Q: What is the target, and where does the binder sit?

A: It is a bacterial thioredoxin, a small redox protein. A 66-residue minibinder covers an exposed strand and neighbouring helices, where hydrophobic side chains lie among charged ones. All structures and binding changes here are computed predictions, not measurements.

Q: The target sequence is: MAVVEITKNNIQEIVESNNMIILDFWATWCAPCRRFAPIFESVAAKHPDVIFGKIDTEAEVELADKFQIKSIPTLMIIKESDIIFSQPGALPEEIFEQIVVKAKEIDMEEVRRENS

The starting binder is: RRRRFTAIERFFLELFRENPDEFKEFLEEQGYDVDDGDDEDSDEQILEAFGVFYYPNILKVSRVLQ

Co-folded model of the target and the binder:
Amino acid sequence: MAVVEITKNNIQEIVESNNMIILDFWATWCAPCRRFAPIFESVAAKHPDVIFGKIDTEAEVELADKFQIKSIPTLMIIKESDIIFSQPGALPEEIFEQIVVKAKEIDMEEVRRENS
Amino acid sequence: RRRRFTAIERFFLELFRENPDEFKEFLEEQGYDVDDGDDEDSDEQILEAFGVFYYPNILKVSRVLQ
């Protein structure tokens, strides 16, 4: 199963147990979200080593507030428990795939060292 | 003088530079005015348009969930 449902009850375990997670913040009333959903699923199928999770912002109001989601869809990448990317708007599949491939290459040890 | 870019910043600059026409079109559709030149001003425009998380803005998820 390439895409998982993320809730307040499972997000911490998923983030702690996986090197890279990509989140799609969505809602059923959101037409661009519905257009992005098949793109999200298509890319997820190509990258089984990455957790692709969907957060229903109507069911998870508190979670969306904690992540400071101001518009949907919003794509977020979490690598080694750090948020490294947050982009409002639906992405074309080609752009989204390139972002995923490049994000796998980021050396988080270097990133954290630069932050000191 | 041009500042040294972080690993995340370099990731986004490389991403853009590998296919600048497609990324420029996408970012302009989002309302950002980006220049695909090789100078420092172009680099900063690209980074700003991507909303890049870099120091001190990197957030550990455990703190977000508190």

Does the first step, L15F/F53Y/Y55F, make it a better binder?

A: No, it is predicted to be worse. Originally, binder Leu15 rests against target Gln98, Ile99 and Lys102, Phe53 lies along target Ile83 to Ser86, and Tyr55 meets target Asn115. The variant cannot be placed reliably, and no single substitution can be blamed.

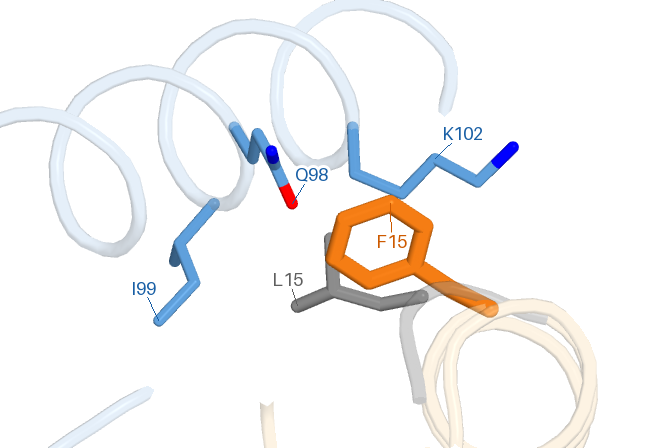
L15F beside target Gln98, Ile99 and Lys102, with the old side chain gray, the new one orange and target residues blue. Dashes in these pictures mark polar contacts in a single prediction; the discussion ignores those that don't recur across predictions.

Q: What's the binding verdict on R10Y/E14L/K60H?

A: Unfavorable: weaker predicted binding. Binder Arg10 starts out salt-bridged to target Glu110 and Glu114, Glu14 to target Lys102, and Lys60 to target Asp82. Removing those charges together may be the cost, though the variant's position is uncertain.

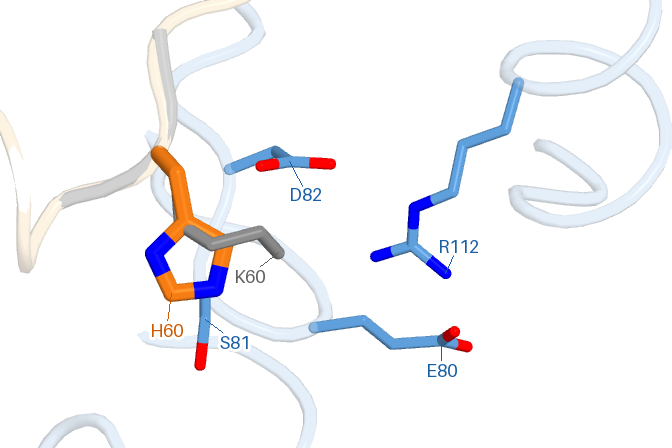
K60H near target Glu80, Ser81, Asp82 and Arg112.

Q: Were the binder to carry L15D alone, how would it fare?

A: Likely worse than the baseline, the best design so far, which is still the starting one. No dependable bound arrangement emerges. Aspartate is short and charged, so it presumably cannot replace leucine's hydrophobic contact around target Ile99.

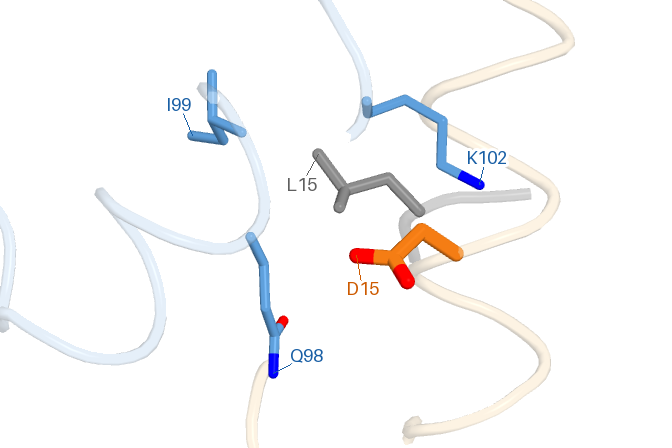
L15D beside target Gln98, Ile99 and Lys102.

Q: What's the binding outcome of I58S?

A: No meaningful shift is predicted, so it is not kept. Binder loop residue Ile58 leans on target Asp82. Serine retains that contact and hydrogen-bonds to target Asp82 and Asn115, while binder Tyr55 replaces Phe53 against target Ile83 and Ile84. The new hydrogen bonds may merely replace bonds to water.

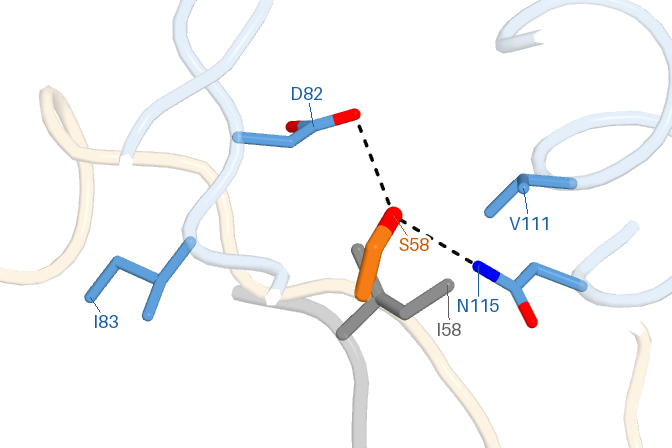
I58S among target Asp82, Ile83, Val111 and Asn115.

Q: How would you characterise the impact of A49L on the bound state?

A: Its modelled stability is about the same, and alanine stays. Either side chain, in the binder's third helix, only grazes target Gln87, so the extra bulk apparently finds little to cover. Elsewhere, binder Phe23 reaches target Ile99, and binder Glu18 loses its salt bridge to target Lys102.

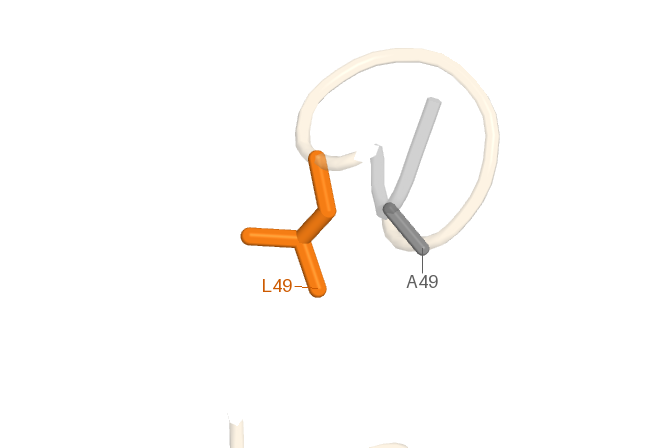
A49L, with no target residue close enough to draw.

Q: How does L59P affect affinity?

A: There is no discernible predicted effect, and the baseline stands. The backbone of binder loop residue Leu59 hydrogen-bonds to that of target Ile83. Proline, which has no amide hydrogen, only brushes Ile83, and binder Phe53 leaves target Ile84. The contacts don't explain why these losses are tolerated.

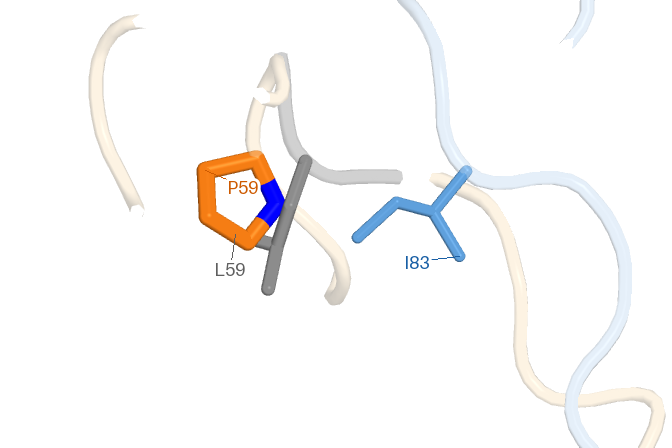
L59P beside target Ile83.

Q: Does F23L make this a better binder?

A: Yes, by prediction it does, and it becomes the baseline. In the binder's second helix, Phe23 touches target Ile95 and Gln98, whereas leucine keeps only Ile95. However, binder Phe11 gains target Phe85 and Ile99, and binder Ile58 gains target Val111. The smaller residue may let the first helix settle, outweighing the loss of binder Arg10's bridge to target Glu114 and binder Phe53's contacts with target Ile83 and Ile84.

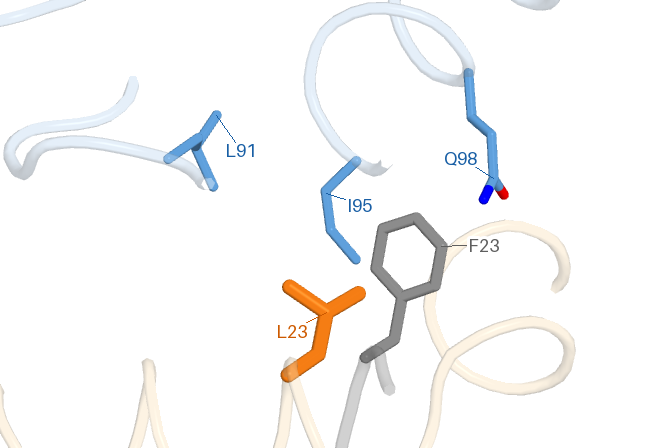
F23L near target Leu91, Ile95 and Gln98.

Q: What's the verdict on L15K?

A: Strongly unfavorable: far weaker predicted binding. Binder Leu15 now sits against target Ile99 and Lys102, and the lysine variant has no trustworthy placement. With aspartate also losing, this patch seems to reject either charge, and target Lys102 may add repulsion.

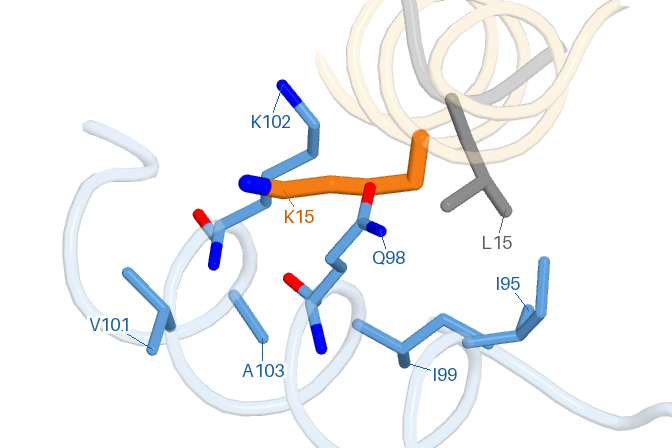
L15K laid onto the earlier design's pose, near target Ile95, Gln98, Ile99 and Lys102.

Q: How would a binder carrying E14M/Y55L/N57S fare?

A: Likely worse than the baseline. Methionine reduces binder Glu14's salt bridge with target Lys102 to a glancing contact. In the binder's loop, position 55 loses a faint touch on target Ile83 while position 57 acquires one. The lost bridge may contribute, but its effect is not isolated.

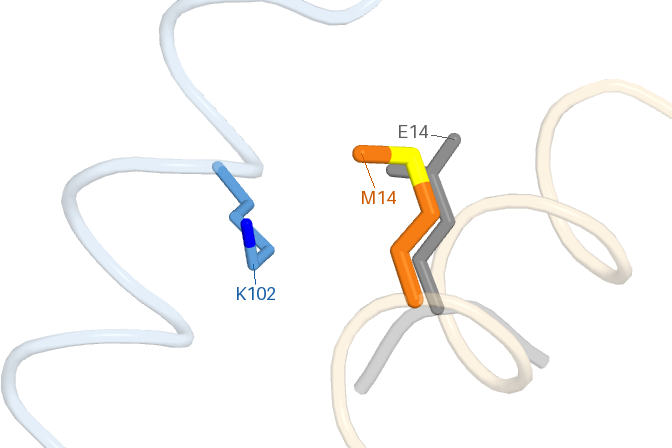
E14M beside target Lys102.

Q: What's the binding outcome of F12Y?

A: A predicted improvement, which is carried forward. Both rings, on the binder's first helix, lie against target Phe85. Tyrosine's hydroxyl may suit a partly exposed edge, but the contacts offer no clear explanation.

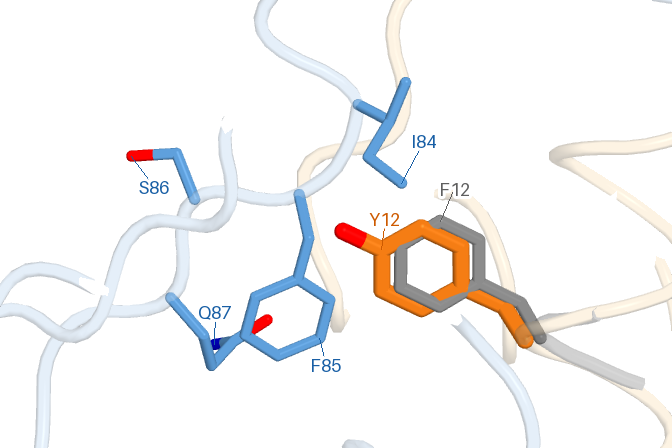
F12Y alongside target Ile84, Phe85, Ser86 and Gln87.

Q: What does S42T do to the bound state?

A: It is essentially unaltered in the prediction, so serine stays. Neither residue, in the binder's third helix, keeps contact with the target, so the added methyl probably has nothing to engage.

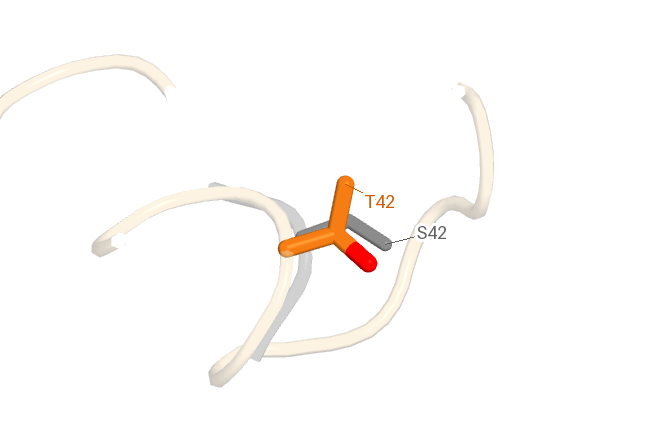
S42T, with no target residue near enough to show.

Q: Evaluate the effect of I8K/Y12Q/L23K on affinity.

A: Predicted affinity decreases sharply. In the baseline, binder Ile8 nestles against target Ile84 and Val111, Tyr12 against target Phe85, and Leu23 against target Ile95. The variant finds no convincing fit. Charged and polar replacements probably suit this hydrophobic surface poorly, though their shares cannot be separated.

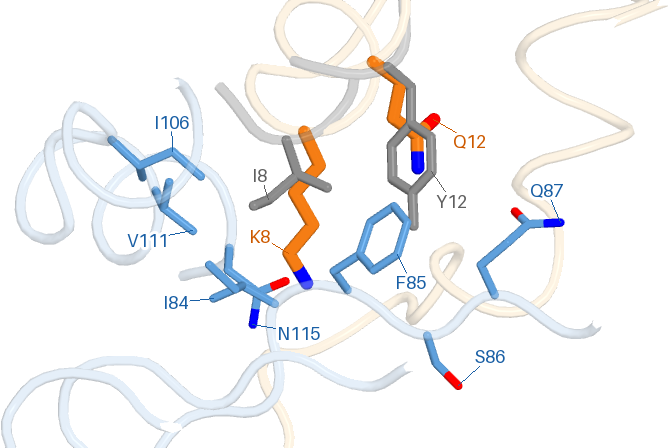
I8K and Y12Q near target Ile84, Phe85, Ile106 and Val111.

Q: Does Y32H/P56E/K60R make a better binder?

A: Yes, it is predicted to, and all three loop substitutions join the baseline. Binder position 32 still has no lasting target contact, and 56 still skims target Asn115. Binder Arg60, like the lysine, pairs with target Asp82 near the like-charged target Arg112. Binder Phe50 gains a backbone hydrogen bond to target Gln87, which may help, but no substitution can be credited alone.

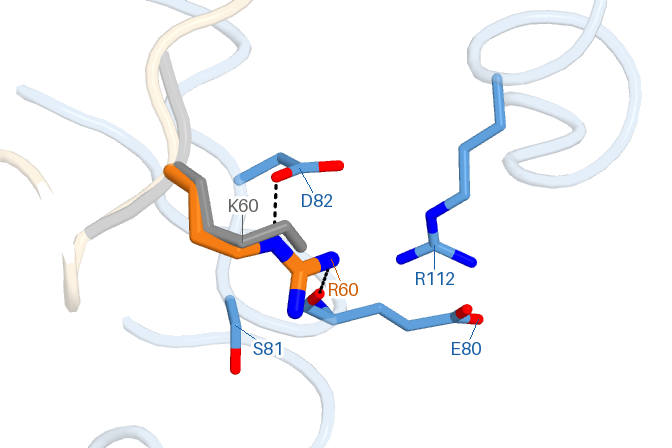
K60R near target Glu80, Ser81, Asp82 and Arg112.

Q: What's the binding verdict on Y55I?

A: Unfavorable: binding is expected to weaken. Binder Tyr55 has no persistent target contact in this baseline, while isoleucine lies along target Ile83 to Ser86. Nearby binder residues gain contacts too, but binder Ile58 loses target Asp82 and Asn115, including a backbone hydrogen bond to the latter. Rearranging the loop may cost more than the new packing returns.

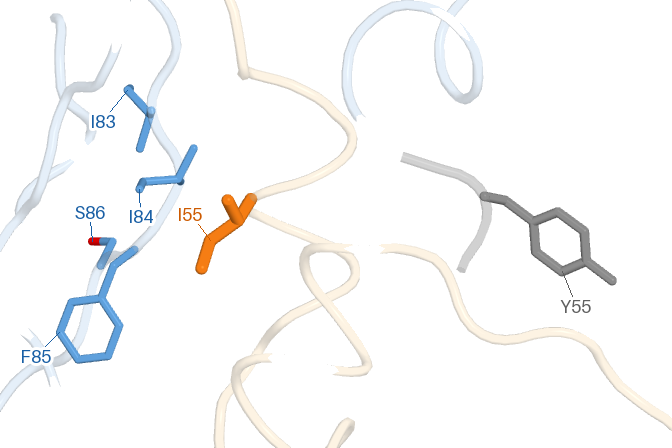
Y55I, with the old binder laid onto the new pose, beside target Ile83, Ile84, Phe85 and Ser86.

Q: Were the binder to carry D35E, how would it fare?

A: Likely on par with the baseline, which is retained. This binder loop position keeps its charge and stays off the target. Binder Ile8 picks up target Ile106 without evident benefit.

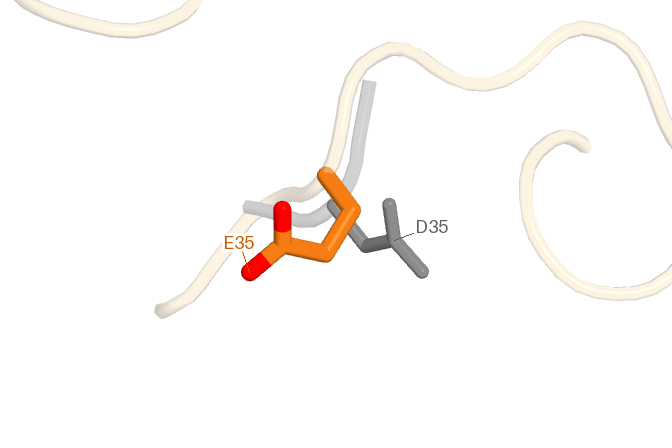
D35E, with no target residue within drawing range.

Q: What's the binding outcome of E14K/F26I/L65I?

A: No meaningful predicted shift, so the step is not adopted. Binder Lys14 touches target Lys102 without the former salt bridge. Binder Phe26 covers target Gly89 and Leu91, whereas isoleucine only grazes Leu91 and Pro92. Binder position 65 loses target Ile11 but keeps Gln12, Lys66 and Phe67. New contacts may compensate: binder Val61 meets target Ile83, and binder Gln66 makes a backbone hydrogen bond to target Lys66.

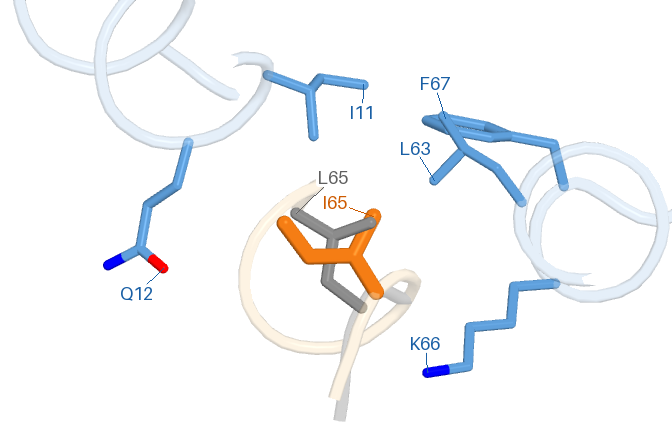
L65I among target Ile11, Gln12, Leu63, Lys66 and Phe67.

Q: Which design is best overall?

A: The one carrying F12Y/F23L/Y32H/P56E/K60R. It is predicted to bind far better than the start, with a confidently modelled interface.

Its sequence is: RRRRFTAIERFYLELFRENPDELKEFLEEQGHDVDDGDDEDSDEQILEAFGVFYYENILRVSRVLQ

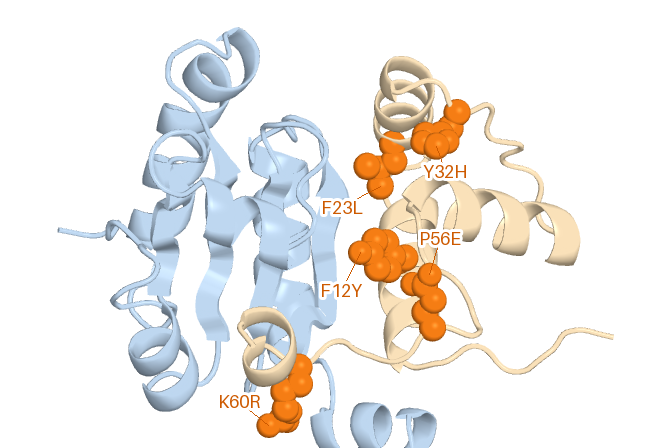
The whole final complex, with the target pale blue, the binder pale orange and side chains that differ from the start as orange spheres.

Q: What does this target want from a binder?

A: The predictions favor a hydrophobic face, built from binder Ile8, Phe11, Tyr12, Leu15 and Leu23, over target Ile84, Phe85, Ile95, Ile99 and Val111. Single substitutions favor tyrosine at 12 and leucine at 23 over phenylalanine, and leucine at 15 over either charge.

Around that face, binder Arg10 pairs with target Glu110, Glu14 and Glu18 with target Lys102, and Arg60 with target Asp82, although some variants lose a bridge without a net penalty. Binder Leu59 and Val61 make backbone hydrogen bonds to target Ile83 and Ser81, and the binder's aliphatic Val61, Val64 and Leu65 cover a patch around target Val15 and Phe67.

The predictions argue against charge in the hydrophobic face, stripping several salt bridges together, and isoleucine at binder position 55, where added contacts accompany a worse result. Conservative substitutions away from the interface are expected to bring little.